Mutating an antibody Fv against a bacterial TfoX domain protein

The target is a bacterial TfoX N-terminal domain-containing protein: MAYSENIAQRIRSSLEHLANVEEKKMFGSLAFMVNGKMCLTAGPKRMMCRIDPKLHEQEVRKIGCSTVVMRGRNYKGYIHVQEENLKQENDFEHWIELALDFNEQLTSKGK

The starting antibody Fv, numbered sequentially along each chain, is: VH: QVQLVQSGAEVKKPGASVKVSCKAFGYTFTNYYIHWVRQAPGQGLEWVGWINPNNGKTNYAQKFQGRVTMTRDTSISTAYMELSRLRSDDTAVYYCARISITKRGFDIWGQGTMVTVSS VL: DIQMTQSPSSVSASVGDRVTIACRASESIYKYLNWYQQRPGKAPQLLIYAASKLQSGVPSRFSGSGSGTDFTLTINSLQPEDFATYYCQQMYDKRLTFGGGTKLEIK

Structure prediction before any mutation:
């Protein structure tokens, strides 16, 4: 188990107002499932955020950000943010808001 | 449409109990905390407590500890608030409200239930 | 519990006026401050969240500002439909609290 407990606790505190949050341990990370959908993960020295894919290209250009890549495939809407770029509370809150916005889109009933 | 629909007005005597219902429509009931807020005639808003409908956990304002019980029935998407040992200053409109995932605020309110406590 | 103090308790104003309502928390609530509008006989409606962000459908004449302990709701160019009672509310602590309200009346 190698994920940052500091990142995990910061995420946990940001999600206290939510009714349906499940934490799932993964190899090297802790995933936060919000309303049954992956929302955020705490890694060893980074946080993964699942955001609206339409915002990916603009957001990934921020310092300390990179696209999630698995088996050579880019995952649009999935962004790693380095821990050192989350020191300022406003920066951390930005990513939490983006992740929760997209999660609400995924889990809300249709119009 | 997303909405919360509450049970009808109640008239009670001091010492009695009242149980108000709040039925959710148009969204997944267990995904959102339900809060209860009351308003005495001519007065401001007063938070009573919340229930997590996913697991049934509750948190009550200190003023209501020991007199309020919040429950839910997930099979009918309904939350309940029961207030016991009623007294005249419990006369109020009781609202249920849903907390938003993103906004951290009450984005949907029930229509309110008037509870009148009189001798 | 975190106490929320609103001022003034009431204000009388005319259509077109600019009105400012203050809300103070007894300890820092960072930006976790909401504003609600309540028209007579109606349930409250979310107006502003996170101190300064407008709820969907809220006219741009409404604005919120502040962080920490001191917050302000401003209404520019009052309209007839803005005559209502306004409440601030902290969402920082697990036990939520509201301000005492500010009744905005037509002069």
């Amino acid at each position: 188990m190698a994920y940052s407990e500091n990142i995990a606790q910061r995420i946990r505190s940001s999600l206290e107002h939510l009714a349906n949050v499940e934490e799932k341990k993964m190899f090297g990370s802790l995933a936060f499932m919000v309303n049954g959908k992956m929302c955020l993960t705490a890694g060893p020295k980074r946080m993964m955020c699942r955001i609206d894919p339409k915002l990916h290209e603009q957001e990934v250009r921020k310092i300390g950000c990179s696209t999630v890549v698995m088996r050579g495939r880019n995952y649009k809407g999935y962004i790693h943010v380095q821990e050192e770029n989350l020191k300022q509370e406003n920066d951390f809150e930005h990513w939490i808001e983006l992740a929760l916005d997209f999660n609400e889109q995924l889990t809300s009933k249709g119009k | 449409q997303v909405q919360l629909v509450q049970s009808g007005a109640e008239v009670k005597k001091p010492g009695a109990s009242v149980k108000v219902s709040c039925k959710a429509f148009g969204y997944t009931f267990t995904n959102y905390y339900i809060h209860w807020v009351r308003q005495a005639p001519g007065q401001g808003l007063e938070w009573v407590g919340w229930i997590n409908p996913n697991n049934g956990k509750t948190n009550y304002a200190q003023k209501f500890q020991g007199r309020v019980t919040m429950t839910r029935d997930t099979s009918i998407s309904t939350a309940y608030m029961e207030l016991s040992r009623l007294r005249s200053d419990d006369t109020a409109v009781y609202y249920c409200a849903r907390i938003s995932i993103t906004k951290r605020g009450f984005d949907i309110w029930g229509q309110g239930t008037m509870v009148t406590v009189s001798s | 519990d975190i106490q929320m103090t609103q001022s003034p308790s009431s204000v009388s104003a005319s259509v077109g006026d600019r009105v400012t309502i203050a809300c103070r928390a007894s300890e820092s609530i960072y930006k976790y401050l909401n504003w609600y509008q309540q028209r007579p006989g109606k349930a409250p409606q979310l107006l502003i969240y996170a101190a300064s962000k407008l709820q969907s459908g809220v006219p741009s004449r409404f604005s919120g500002s502040g962080s920490g302990t001191d917050f302000t709701l401003t209404i520019n160019s009052l309209q007839p439909e803005d005559f209502a009672t306004y409440y601030c509310q902290q969402m920082y602590d697990k036990r939520l609290t509201f301000g005492g309200g500010t009744k905005l009346e037509i002069k």

However plausible they seem, the structures and binding effects described here are computed, not measured.

What does light Y32I do, replacing a CDR-L1 tyrosine that only grazes target E93? Predicted binding is essentially unchanged, so the starting design remains the baseline. The isoleucine finds no stable contact, and light K31 loses its salt bridge to target E93, which suggests that this pairing contributes little.

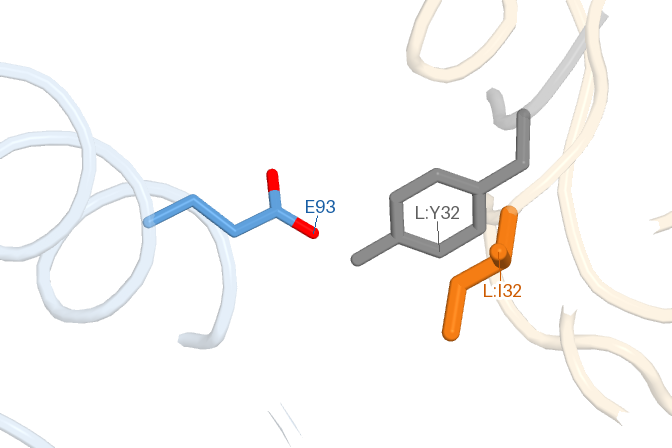
Light Y32I is shown near target E93, with the old side chain gray, the new one orange and target residues blue. Only one of the repeated predictions is pictured each time, with dashes for its possible hydrogen bonds; some don't hold up in repeat predictions, and the text doesn't count them.

How about heavy R104L, at a CDR-H3 arginine lying against target H17? The mutation is predicted to impair binding and is dropped. Leucine still rests on that histidine, so arginine's charge or reach may supply something that nonpolar contact alone cannot.

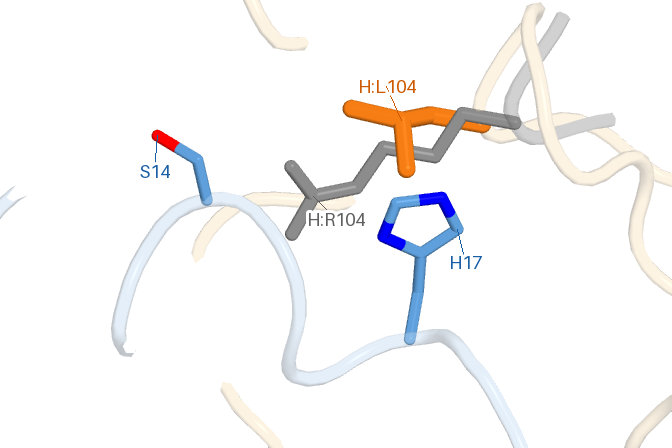
Heavy R104L is shown with target S14 and H17.

What follows from heavy Y27F+Y32Q+R104Y? In CDR-H1, Y27 has no stable contact and Y32 brushes target A19, E104 and S108, while heavy R104 lies against target H17. Predicted binding is far weaker, and the baseline stands. The variant cannot be placed reliably on the target, so no single contact or mutation can be blamed.

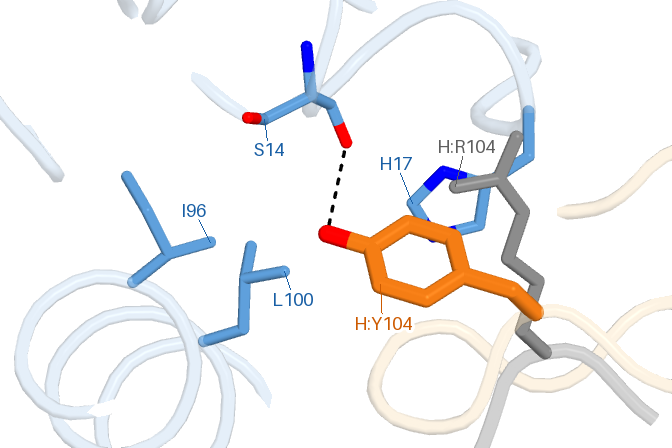
Heavy R104Y is shown with target S14, H17, I96 and L100.

What does removing a methyl group through heavy T102S do? This CDR-H3 threonine hydrogen-bonds to target D101, E104 and the backbone of L100. The predicted effect is positive, and the variant becomes the baseline. Serine gives up the bond to target L100 but sits against all three residues, keeps the other bonds and adds one from its backbone to target E104. Heavy S100 now bonds to target E104 too, heavy I101 reaches target T107, and light Y32 bonds to target E93. The smaller side chain probably lets the loop settle against the helix.

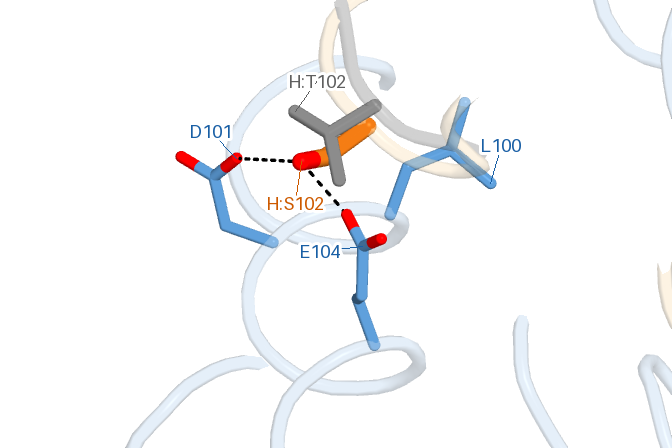
Heavy T102S is shown with target L100, D101 and E104.

And heavy S100I, at the nearby serine that hydrogen-bonds to target E104? Predicted binding is weaker, so serine stays. Isoleucine only skims target H17 and E104. Heavy Y32 gains a bond to that glutamate, but heavy S102 loses its bonds to it, suggesting that a branched, nonpolar side chain unsettles the loop.

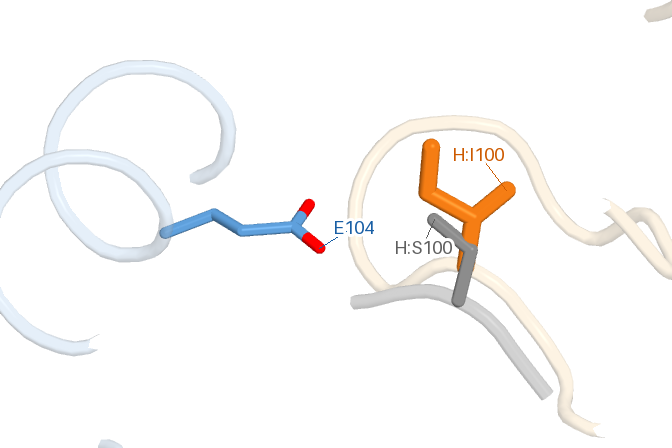
Heavy S100I is shown with target E104.

How does heavy S100F+S102T fare together with light Y30D? Both serines bond to target E104, heavy S102 also bonds to target D101, and light Y30 grazes target E89. The predicted effect is strongly negative, and the set is discarded. Heavy F100 leans on target E104 and heavy T102 on target L100 and D101, without the hydrogen bonds, while light D30 has no lasting contact. The lost polar network is a likely cause, though this round does not separate the mutations.

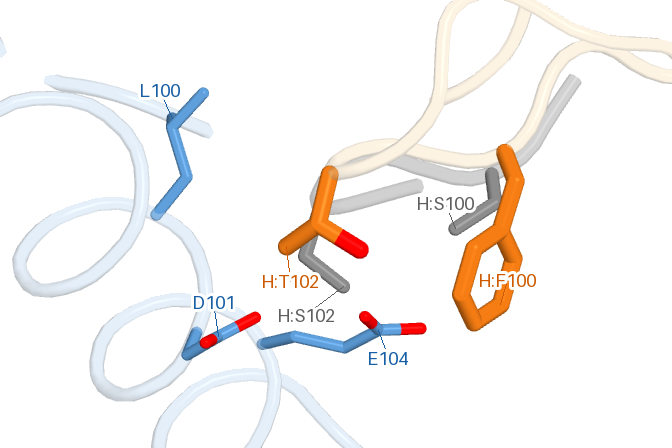
Heavy S100F+S102T is shown with target L100, D101 and E104.

What happens when light Y32F removes the hydroxyl from a tyrosine bonded to target E93? Predicted binding holds about level, and the baseline is retained. Phenylalanine merely brushes the glutamate, again suggesting that bonds to target E93 count for little.

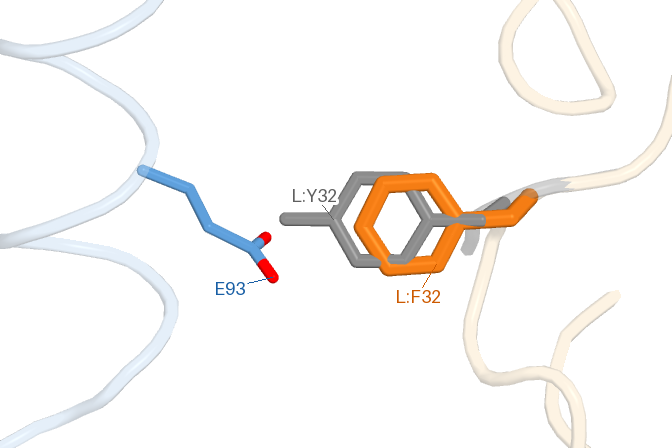
Light Y32F is shown with target E93.

What about heavy I99Y, at a CDR-H3 isoleucine resting on target H17? It is predicted to impair binding and is left behind. Tyrosine keeps that contact, but heavy I101 loses its contact with target T107, perhaps because the larger ring displaces the loop.

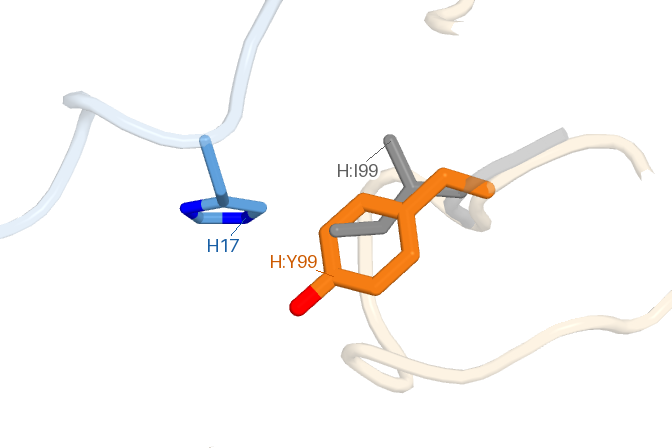
Heavy I99Y is shown with target H17.

What comes of heavy T28I+N54Y with light K31R? Heavy T28 in CDR-H1 has no stable contact, heavy N54 in CDR-H2 touches target N20, and light K31 skims target E93 and E97. Predicted binding is stronger, and all three enter the baseline. Heavy I28 lies against target K109 and G110, heavy Y54 covers target A19 and N20, and light R31 hydrogen-bonds to target N90. Heavy N31 trades its bond to target N20 for one to the backbone of target T107, and heavy Y32 bonds to target E104, while light Y32 loses its bond to target E93. Larger side chains may cover the target's loops more fully, but no one mutation can take the credit.

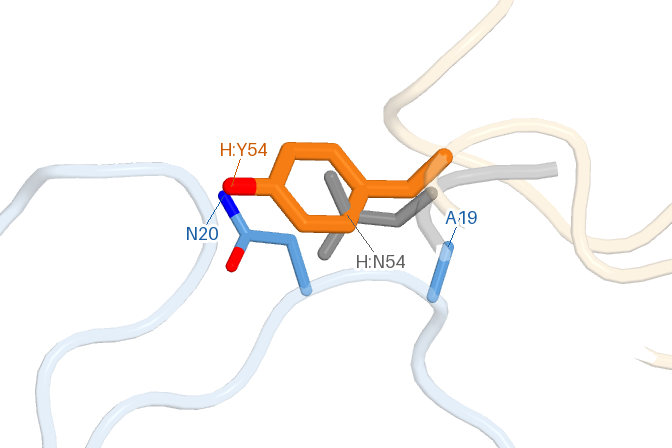
Heavy N54Y is shown with target A19 and N20.

What does heavy Y33I do, replacing a CDR-H1 ring that lies across target H17, L18 and A19? It is predicted to improve binding and is carried forward. Isoleucine retains only the contacts with target L18 and A19. The contacts do not explain the gain, though a compact side chain may fit this loop more easily.

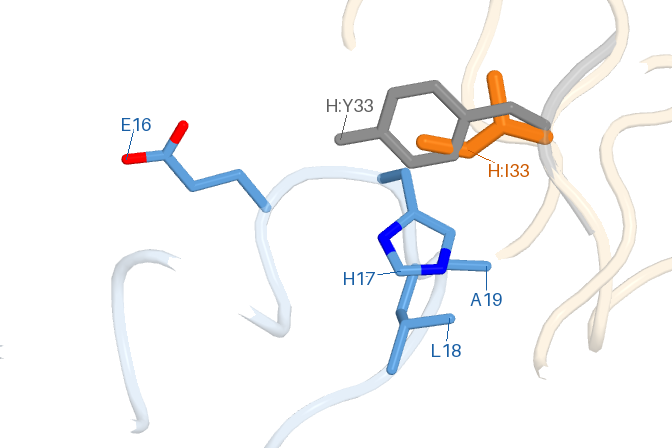
Heavy Y33I is shown with target E16, H17, L18 and A19.

How about light L96S, at a CDR-L3 leucine with no lasting target contact? The predicted effect is positive, so serine joins the baseline. It makes no stable contact either. Any explanation is indirect, possibly a change in how the heavy and light loops fit together.

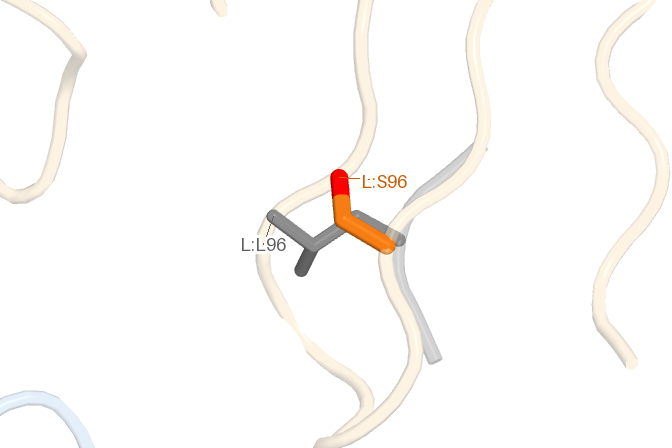
Light L96S is shown with no target residue close enough to draw.

What happens with heavy Y27L, where the tyrosine just grazes target S108? Predicted binding is weaker, and tyrosine stays. Leucine grazes the same residue, but backbone hydrogen bonds from heavy I28 to target S108 and from heavy I101 to target E104 disappear. The ring may support the shape of CDR-H1.

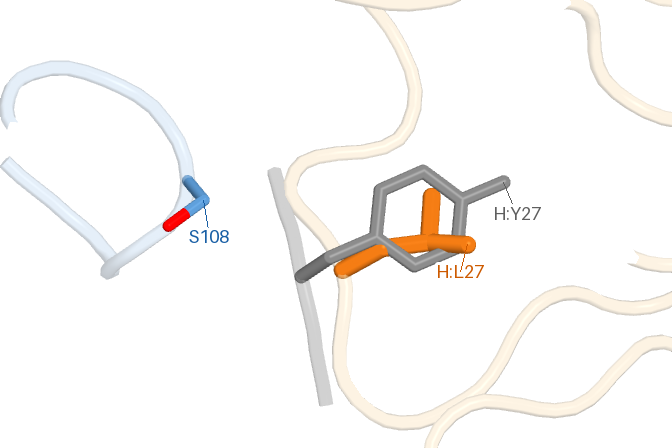
Heavy Y27L is shown with target S108.

What of heavy Y32H+I33L+S102V? Heavy Y32 now bonds to target E104 and S108, heavy I33 touches target L18 and A19, and heavy S102 bonds to target D101 and E104. The combination is predicted to impair binding and is set aside. Histidine only brushes target A19 and E104, leucine shifts to target H17 and A19, and valine meets the helix without hydrogen bonds. Heavy S100 and I28 lose their bonds as well. Depriving target E104 of partners is a plausible cause, though the individual effects are unresolved.

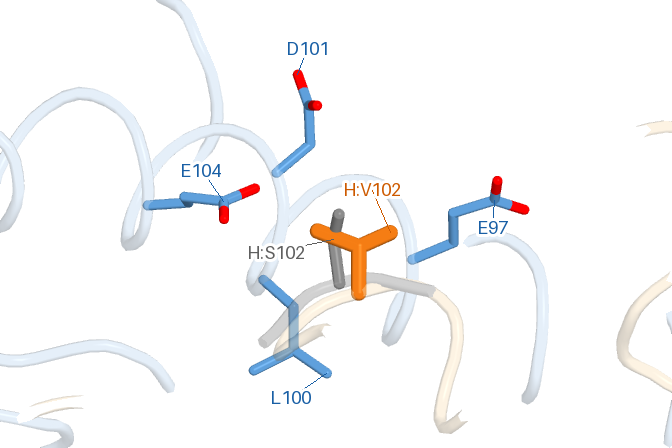
Heavy S102V is shown with target E97, L100, D101 and E104.

How does heavy F106L fare, at a CDR-H3 phenylalanine with no stable target contact? The predicted effect is roughly neutral, and the baseline stands. Leucine also makes no lasting contact and presumably fills the same structural role.

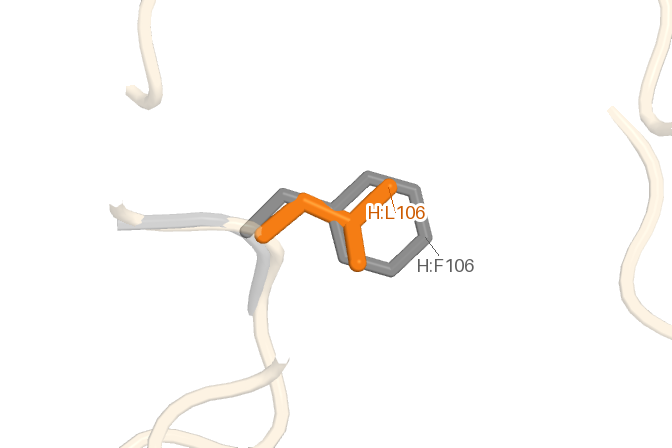
Heavy F106L is shown with no target residue close enough to draw.

And heavy Y54F, at the ring covering target A19 and N20? Predicted binding is about the same, so tyrosine is kept. Phenylalanine covers the same residues, implying that the hydroxyl adds little.

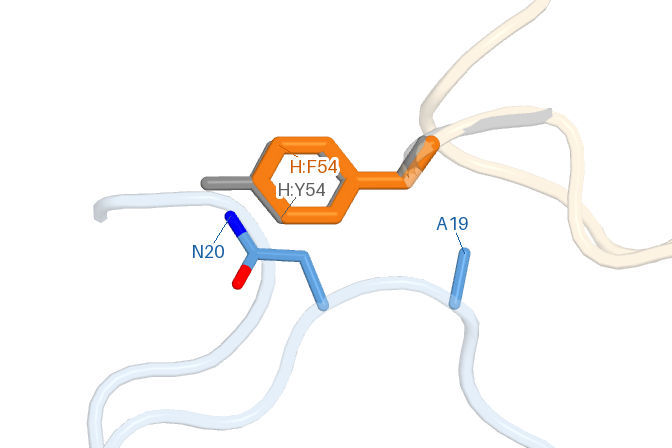
Heavy Y54F is shown with target A19 and N20.

What does heavy Y27S do, putting a small polar residue where tyrosine skims target S108? The predicted effect is negative, and the mutation is dropped. Serine has no stable contact, and although light R31 now touches target E93, heavy I28 comes away from target K109. As with leucine, losing the ring seems to disturb the neighboring residue.

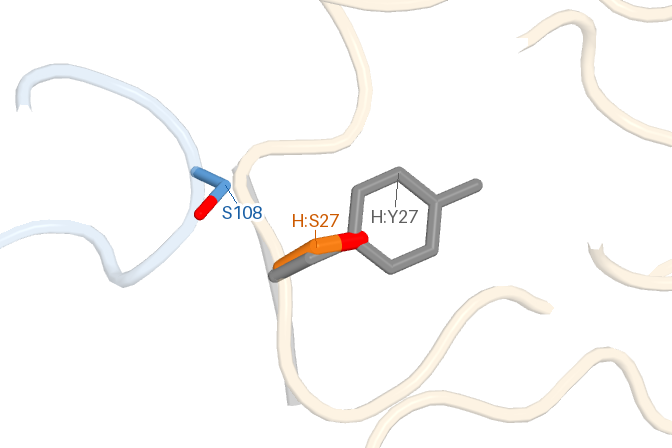
Heavy Y27S is shown with target S108.

The best design carries heavy T28I+Y33I+N54Y+T102S and light K31R+L96S, and its predicted binding is far stronger than that of the start: VH: QVQLVQSGAEVKKPGASVKVSCKAFGYIFTNYIIHWVRQAPGQGLEWVGWINPYNGKTNYAQKFQGRVTMTRDTSISTAYMELSRLRSDDTAVYYCARISISKRGFDIWGQGTMVTVSS VL: DIQMTQSPSSVSASVGDRVTIACRASESIYRYLNWYQQRPGKAPQLLIYAASKLQSGVPSRFSGSGSGTDFTLTINSLQPEDFATYYCQQMYDKRSTFGGGTKLEIK

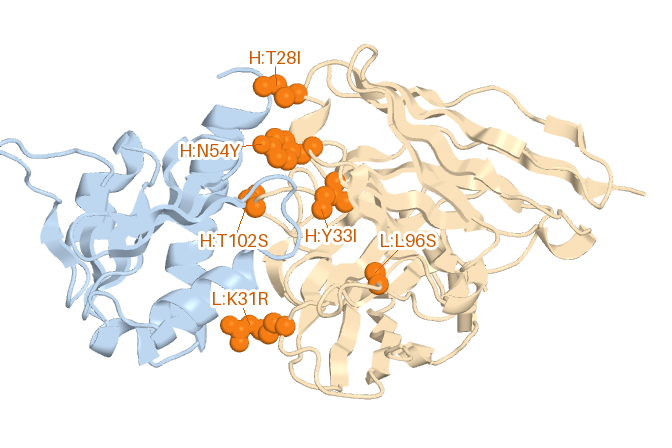
The final complex is shown with the target pale blue, the binder pale orange and the side chains that differ from the start as orange spheres.

The predictions favor a binder that offers hydrogen-bond donors to the acidic helix face at target D101 and E104, with small serines at heavy 100 and 102 and tyrosine at heavy 32. Between the serines, heavy I101 supplies nonpolar contact with target L18 and L100. The target loop from H17 to N20 is best met by isoleucines at heavy 33 and 99, arginine at heavy 104 and a hydrogen bond from heavy N52, with either tyrosine or phenylalanine at heavy 54.

Heavy I28 and N31 hold the target's stretch from T107 to G110, apparently supported by heavy Y27. Light R31 meets target N90 and E93, and light Y49 and K53 meet target E97. Light 32 tolerates change, and serine is favored over leucine at light 96. The predictions argue against bulky or nonpolar replacements for the CDR-H3 serines, tyrosine at heavy 99, leucine at heavy 104, and removal of the ring at heavy 27.